# Shaping a nanobody against the ATP synthase epsilon chain

Our target is the epsilon chain of ATP synthase from Mucispirillum. The site lies mostly on its beta strands and neighboring loops, where hydrophobic side chains mix with acidic ones.

Target sequence: MADKLFLELVSPEKLLVSSEVDNVFAVGLCGAFGLYPDHSPFCTELVPCVLTYAIGQETFKVIVSKGFLAVADNKVNVLVEKAVYVKDIDAAKIKAEYDVLSAELAGEIADNDIRREKETALKFCETALNN

Starting nanobody: QVKLEESGGGSVQAGGSLRLSCAASGHTFGIGLMGWFRQVPGKEREGVARIFVSSGATWYADSVRDRFTISQDNAKNTVYLQMNSLKLEDTAIYYCTLIYFNLGRRSPMEYVWGQGTQVTVSS

Here is the predicted structure of the unmutated complex.
């Protein structure tokens, strides 16, 4: 008689989360949202954001890049291009990546897809540095 | 129903190269994570390399970084693992894997494994 969701969060590196959780919060194309048990079926593209989930009184925060989230039958599945727990962030490494991307985006980038990829990567770095 | 067709394994001397291929059929969402795990008999499977097929984002295990390269051919729904500078410890069964969303199922994410391809590195 679950008052829980089951969260799976997958990145190219690993299955980062596979656990019962109380709720999940993230940011999609239409804005921030929260998922609780018995949420109706829902699917969205994610933007770079902090994905938050709770287990009891503990709150866990994961910086995620773009990807997808779907919920059905109390199962939340998240597939993202990059994910790192806030507690595991290497701030110096992220700051270095941020500076490189910022400099590249200040210049000319002819391919619009390449520019968008760099903007997404910059947003990931910003999100990580502000948490 | 997605199926994975694997090819490219075999035997090679240490220092040599091999290229694995994995083609997905029936994949419909454009969002998926493909790659390889490997297993030495008697040991747990370990991830080798993976690619997020929509963007080309990649990951490599530390043991293979700089020696293996994963790439994709979107026109053929195929990913490749180029394995260079092979070592004895690279000997294993290599399994192609795919994780993708399938909205027609109760669980929205599906995991697919290939049958495995033997890679043998000899001295």

Both chains are numbered sequentially, without an antibody scheme. No experiment stands behind these structures or binding outcomes; all are computed predictions.

At the start, the binder's Phe101 rests on target Phe68, Ala70, Asn77 and Leu79. Its Trp59 covers target Pro12 and Glu13, and its Arg106 forms a salt bridge with target Asp73.

## I31L, L33I and S55N

Do I31L, L33I and S55N raise, lower or preserve predicted binding? They lower it sharply. In the parent, CDR1's Ile31 meets target Phe68 and Leu33 meets Pro12 and Leu79, while CDR2's Ser55 hydrogen-bonds to target Glu81. The mutant cannot be placed reliably, so its contacts offer no explanation.

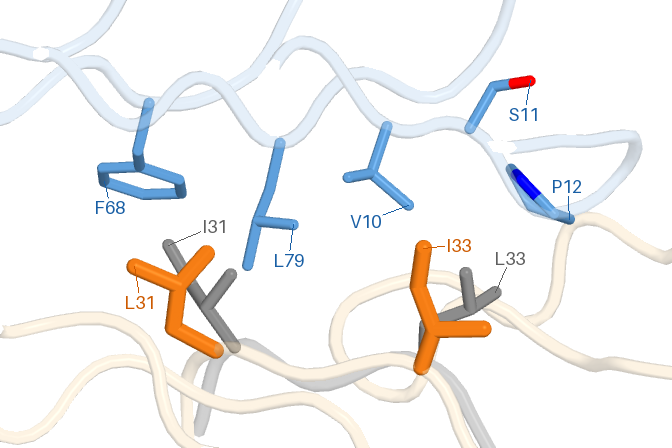
L33I and I31L near target Pro12, Phe68 and Leu79, with old side chains gray, new ones orange and target residues blue. Only one of the repeated predictions is pictured each time, with dashes for its possible hydrogen bonds; the text goes by what most predictions agree on, which may be fewer bonds.

## W59K and F101K

Is the W59K, F101K mutant predicted to be a stronger binder than the parent? No, far weaker, with no dependable pose. Two rings that lie against the target become flexible, charged lysines, probably poor partners for its Pro12 and its nonpolar patch around Phe68.

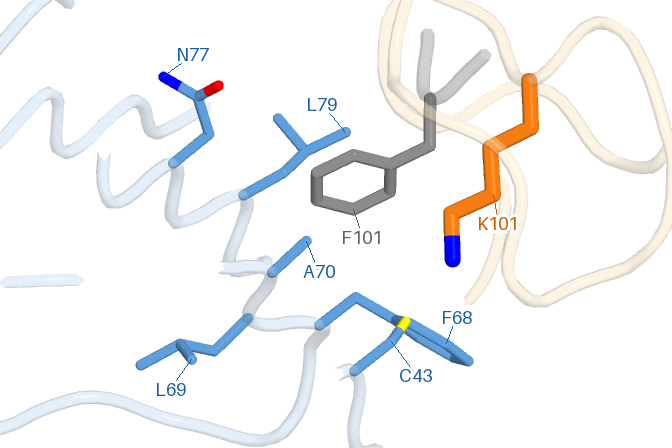
F101K laid onto the parent's pose, beside target Phe68, Ala70, Asn77 and Leu79.

## G32Y and S55I

With G32Y and S55I, does the nanobody hold on as well as before? No, its predicted hold is much poorer. Gly32, which grazes target Leu79, gains a bulky ring, and isoleucine cannot make serine's hydrogen bond to target Glu81. Crowding is possible, but there is no trustworthy pose to confirm it.

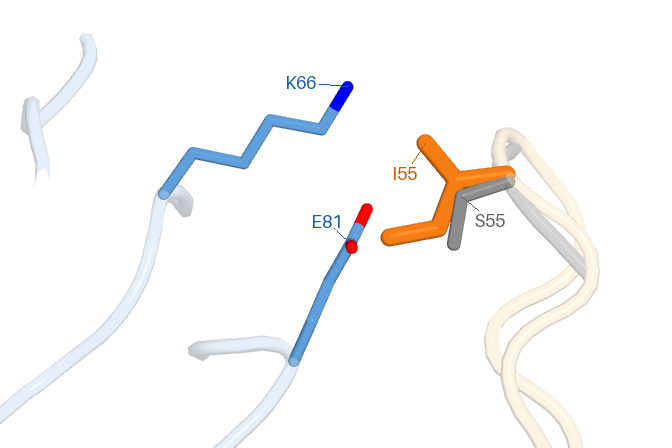
S55I laid onto the parent's pose, near target Lys66 and Glu81.

## R50W and P108Q

Would R50W with P108Q be a gain or a loss? A large predicted loss. The parent's Arg50 skims the target's Pro12 loop, and Pro108 in CDR3 sits on target Ala70. The mutant's placement is uncertain; tryptophan's bulk or the loss of proline's rigidity could be responsible.

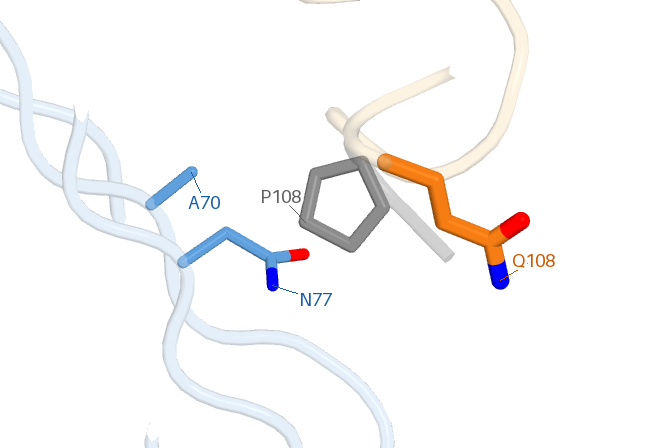
P108Q laid onto the parent's pose, near target Ala70 and Asn77.

## S55G, A57F and L103F

If we dropped the S55G, A57F, L103F mutant, would we miss a better binder? Yes, it is predicted to bind better, and it becomes the parent.

Gly55 gives up the hydrogen bond to target Glu81, but two glancing contacts fill out. Phe57 in CDR2 lies against target Pro12, Glu81 and Lys82, and Phe103 in CDR3 against target Cys43. The binder's Arg50 also gains a hydrogen bond to the backbone of target Ser11. The broader packing plausibly outweighs the lost bond, though no single mutation can take the credit.

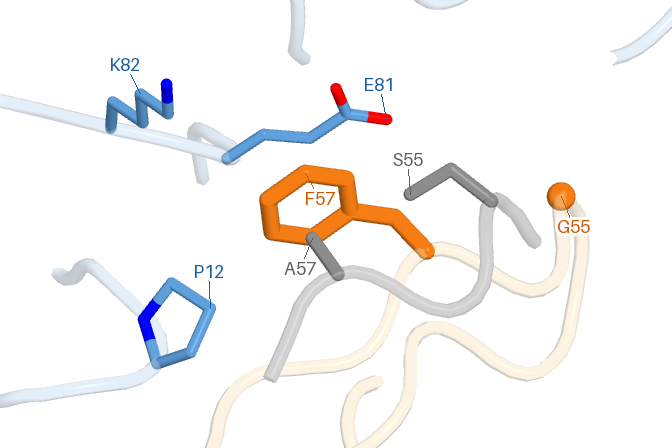
A57F and S55G beside target Pro12, Glu81 and Lys82.

## F101W and R106N

Consider F101W with R106N: does predicted binding rise, fall or hold? It falls. Trp101 keeps target Phe68 and Ala70 but trades Asn77 and Leu79 for Leu69. Neutral Asn106 loses the salt bridge to target Asp73, and the binder's Phe103 leaves Cys43. Either the larger ring or the missing charge could be costly.

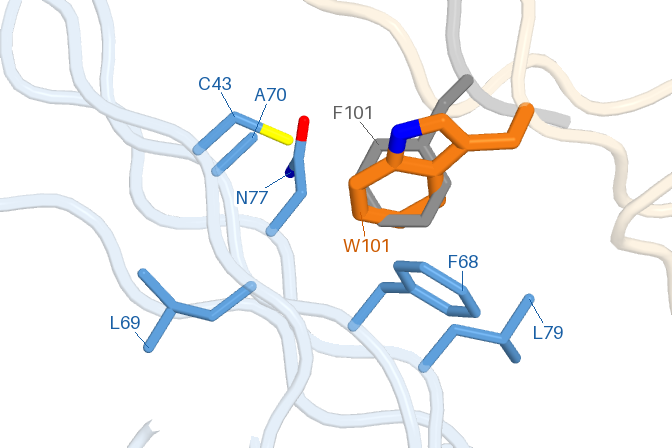
F101W among target Cys43, Phe68, Leu69, Ala70, Asn77 and Leu79.

## I31V and L33I

Is the I31V, L33I mutant stronger than the parent? Yes, it is predicted to be stronger, and both mutations carry forward.

Val31 keeps target Phe68 and adds Leu79. Ile33 keeps target Pro12 and exchanges Leu79 for Val10 and Ser11. Elsewhere, the binder's Met109 gains target Glu8 and Leu79, its Arg50 trades a backbone hydrogen bond at target Ser11 for one at Glu13, and its Phe57 leaves Pro12. The two beta-branched residues may let the surfaces settle together. Notice that L33I also appeared in the first mutant, so its companions matter.

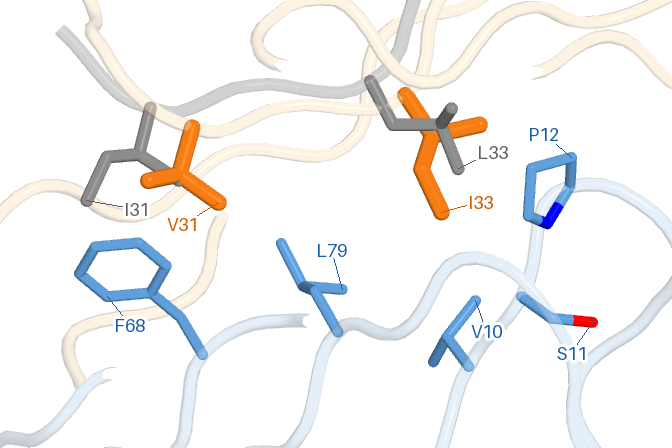
L33I and I31V beside target Val10, Ser11, Pro12, Phe68 and Leu79.

## F52Y and F101M

Does the F52Y, F101M mutant hold on just as well? No, less well in the prediction. In CDR2, Tyr52 retains target Leu79, Val80 and Glu81 but loses Pro12. Met101 keeps all of phenylalanine's partners and adds target Leu69, while the binder's Ile33 gains Leu79 and its Met109 loses Glu8. These mixed changes leave the cause unclear, though a flexible chain may fit less snugly than a ring.

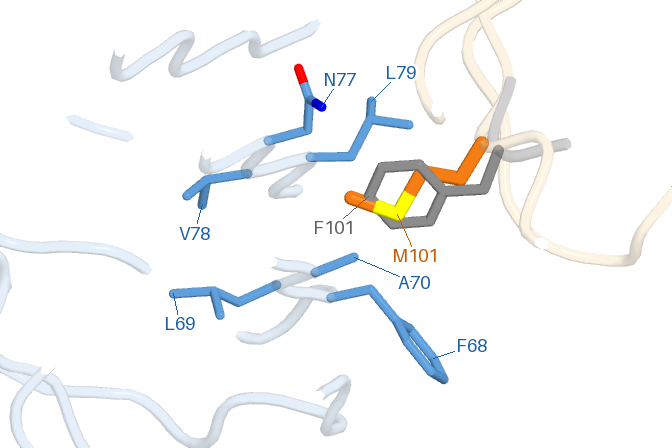
F101M beside target Phe68, Leu69, Ala70, Asn77 and Leu79.

## F57L, F101Y and Y111S

Are F57L, F101Y and Y111S together a gain or a loss? A heavy loss in computed binding. Tyr101 keeps its packing and even hydrogen-bonds to the backbone of target Phe68 and Asn77. However, Leu57 loses target Lys82, Ser111 gives up tyrosine's light contacts, and the binder's Arg50 loses its bonds to the backbone of target Pro12 and Glu13. New hydrogen bonds need not repay losses elsewhere.

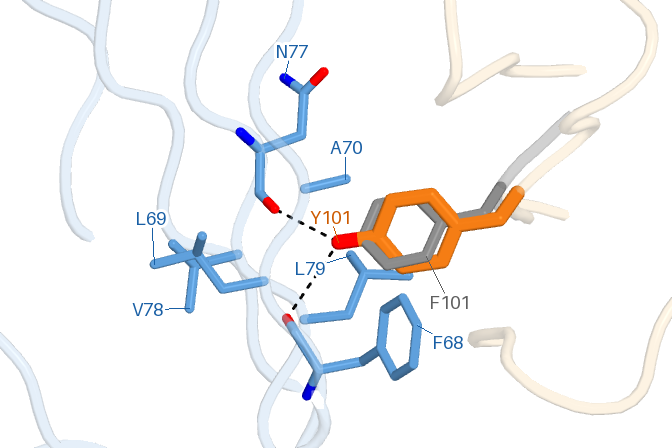
F101Y beside target Phe68, Ala70, Asn77 and Leu79.

## I33V, G55N and M109L

Would skipping I33V, G55N and M109L cost us a better binder? No, predicted binding declines steeply, and no convincing pose emerges. Valine shortens the side chain on the target's Pro12 loop, asparagine reduces glycine's backbone freedom, and leucine lacks methionine's reach across target Glu8, Asn77 and Leu79. Any of these might contribute.

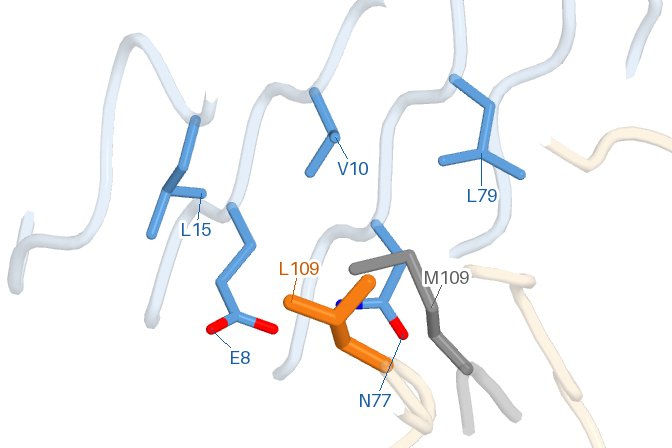
M109L laid onto the parent's pose, near target Glu8, Asn77 and Leu79.

## I33F, F52W and I99L

Take I33F, F52W and I99L: what happens to modelled binding? It drops a long way. The parent's Ile33 and Phe52 both press on target Pro12, while Ile99 only brushes target Val10 and Leu79. Enlarging both Pro12 partners may overfill the space, although the mutant's pose is too uncertain to tell.

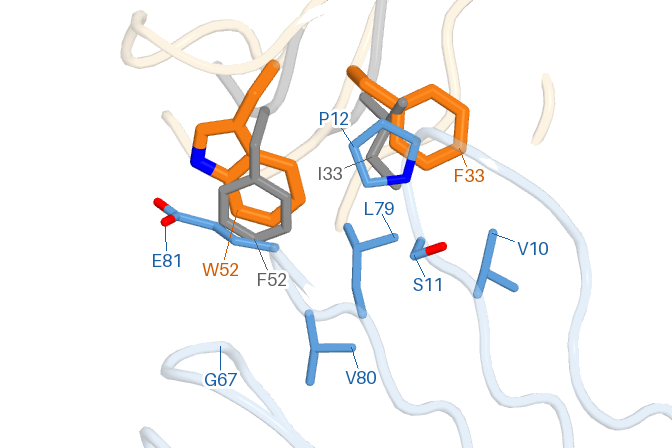
F52W and I33F near target Val10, Pro12, Leu79 and Glu81.

## I33V, F101L and R106Y

Do I33V, F101L and R106Y make a stronger binder? No, a weaker one by prediction. Val33 retains only target Pro12, and Leu101 loses target Ala70 and Leu79. Tyr106 finds target Pro41 and Ala72 but forfeits the Asp73 salt bridge. Thinner packing and lost charge pairing are both plausible causes.

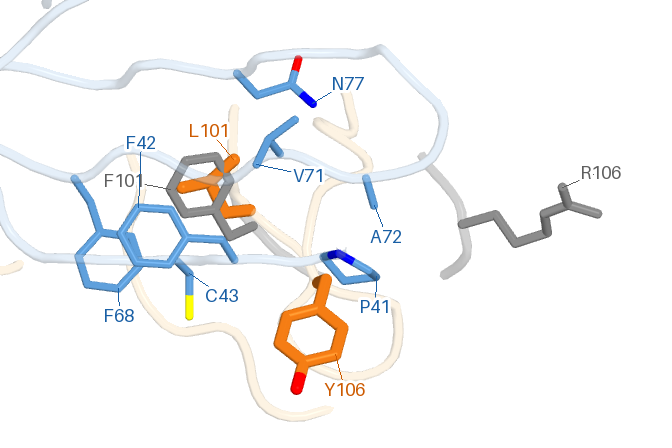
F101L and R106Y near target Pro41, Phe68, Ala72 and Asn77.

## R50M, W59Y and R106H

Does the grip survive R50M, W59Y and R106H? No, it is predicted to be far weaker. The pose shifts, and none of the new residues keeps a steady contact. Gone are the hydrogen bonds and ring packing they replace at target Pro12 and Glu13, along with the Asp73 salt bridge. Together, these anchors probably help orient the nanobody.

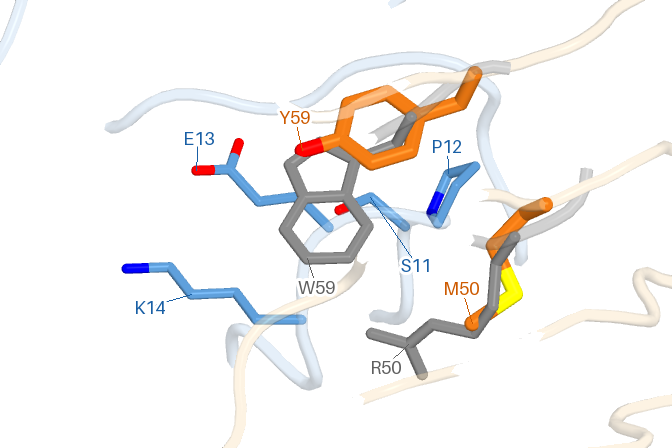
W59Y and R50M near target Ser11, Pro12, Glu13 and Lys14.

## V31L, G55R and F57A

Would V31L, G55R and F57A bring a gain or a loss? A predicted loss. Unlike glycine, Arg55 forms a salt bridge with target Glu45, but it also approaches the target's positive Lys66. Leu31 loses target Leu79, and Ala57 loses target Lys82. Repulsion and lost packing may outweigh the new bridge.

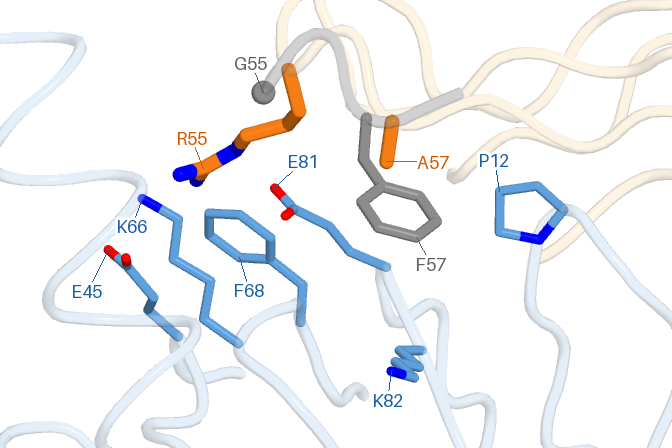
G55R and F57A near target Glu45, Lys66, Glu81 and Lys82.

## V31F and F103I

If we set aside V31F with F103I, do we overlook an improvement? No, expected binding declines. Phe31 touches target Phe68 but loses Leu79, and Ile103 scarcely reaches target Cys43. The larger residue at 31 and the smaller one at 103 each seem to fit less well.

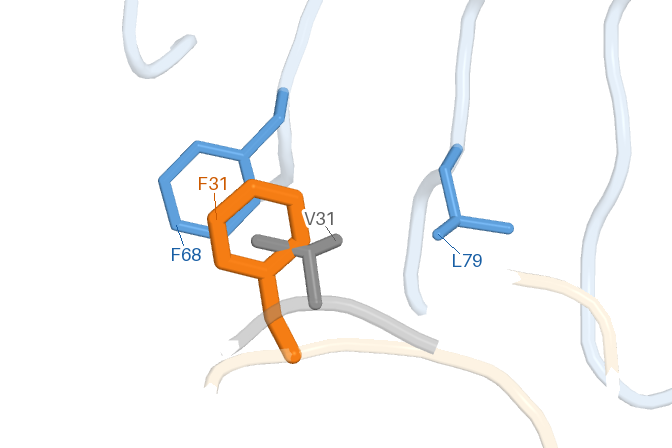
V31F beside target Phe68 and Leu79.

## What does this target want?

The best design carries I31V, L33I, S55G, A57F and L103F. It is predicted to bind far better than the starting nanobody, with moderate confidence in the modelled interface.

Final nanobody: QVKLEESGGGSVQAGGSLRLSCAASGHTFGVGIMGWFRQVPGKEREGVARIFVSGGFTWYADSVRDRFTISQDNAKNTVYLQMNSLKLEDTAIYYCTLIYFNFGRRSPMEYVWGQGTQVTVSS

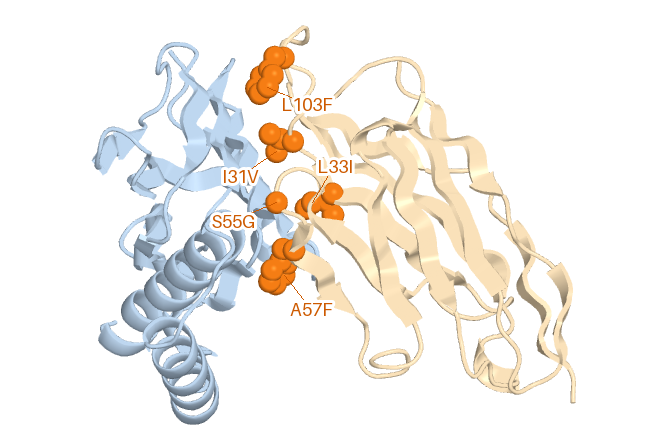
The final complex, with the target pale blue, the binder pale orange and side chains that differ from the start as orange spheres.

Because the mutations come in groups, preferences at single positions are inferences. The predictions favor compact, branched Val31 and Ile33 against target Phe68, Leu79 and the Pro12 loop. They also favor aromatic Phe52, Phe57 and Trp59 around target Pro12 and Glu81, with Phe103 on target Cys43. The binder's Phe101 and Met109 cover the strands around target Asn77 and Leu79, and every mutant that replaces Phe101 fares worse.

For polar contacts, the predictions favor two binder arginines: Arg50 on the backbone of target Pro12 and Glu13, and Arg106 paired with target Asp73. They disfavor combinations that put large rings at binder positions 31 to 33, replace interface aromatics with lysine, or gain a polar bond at the expense of established packing.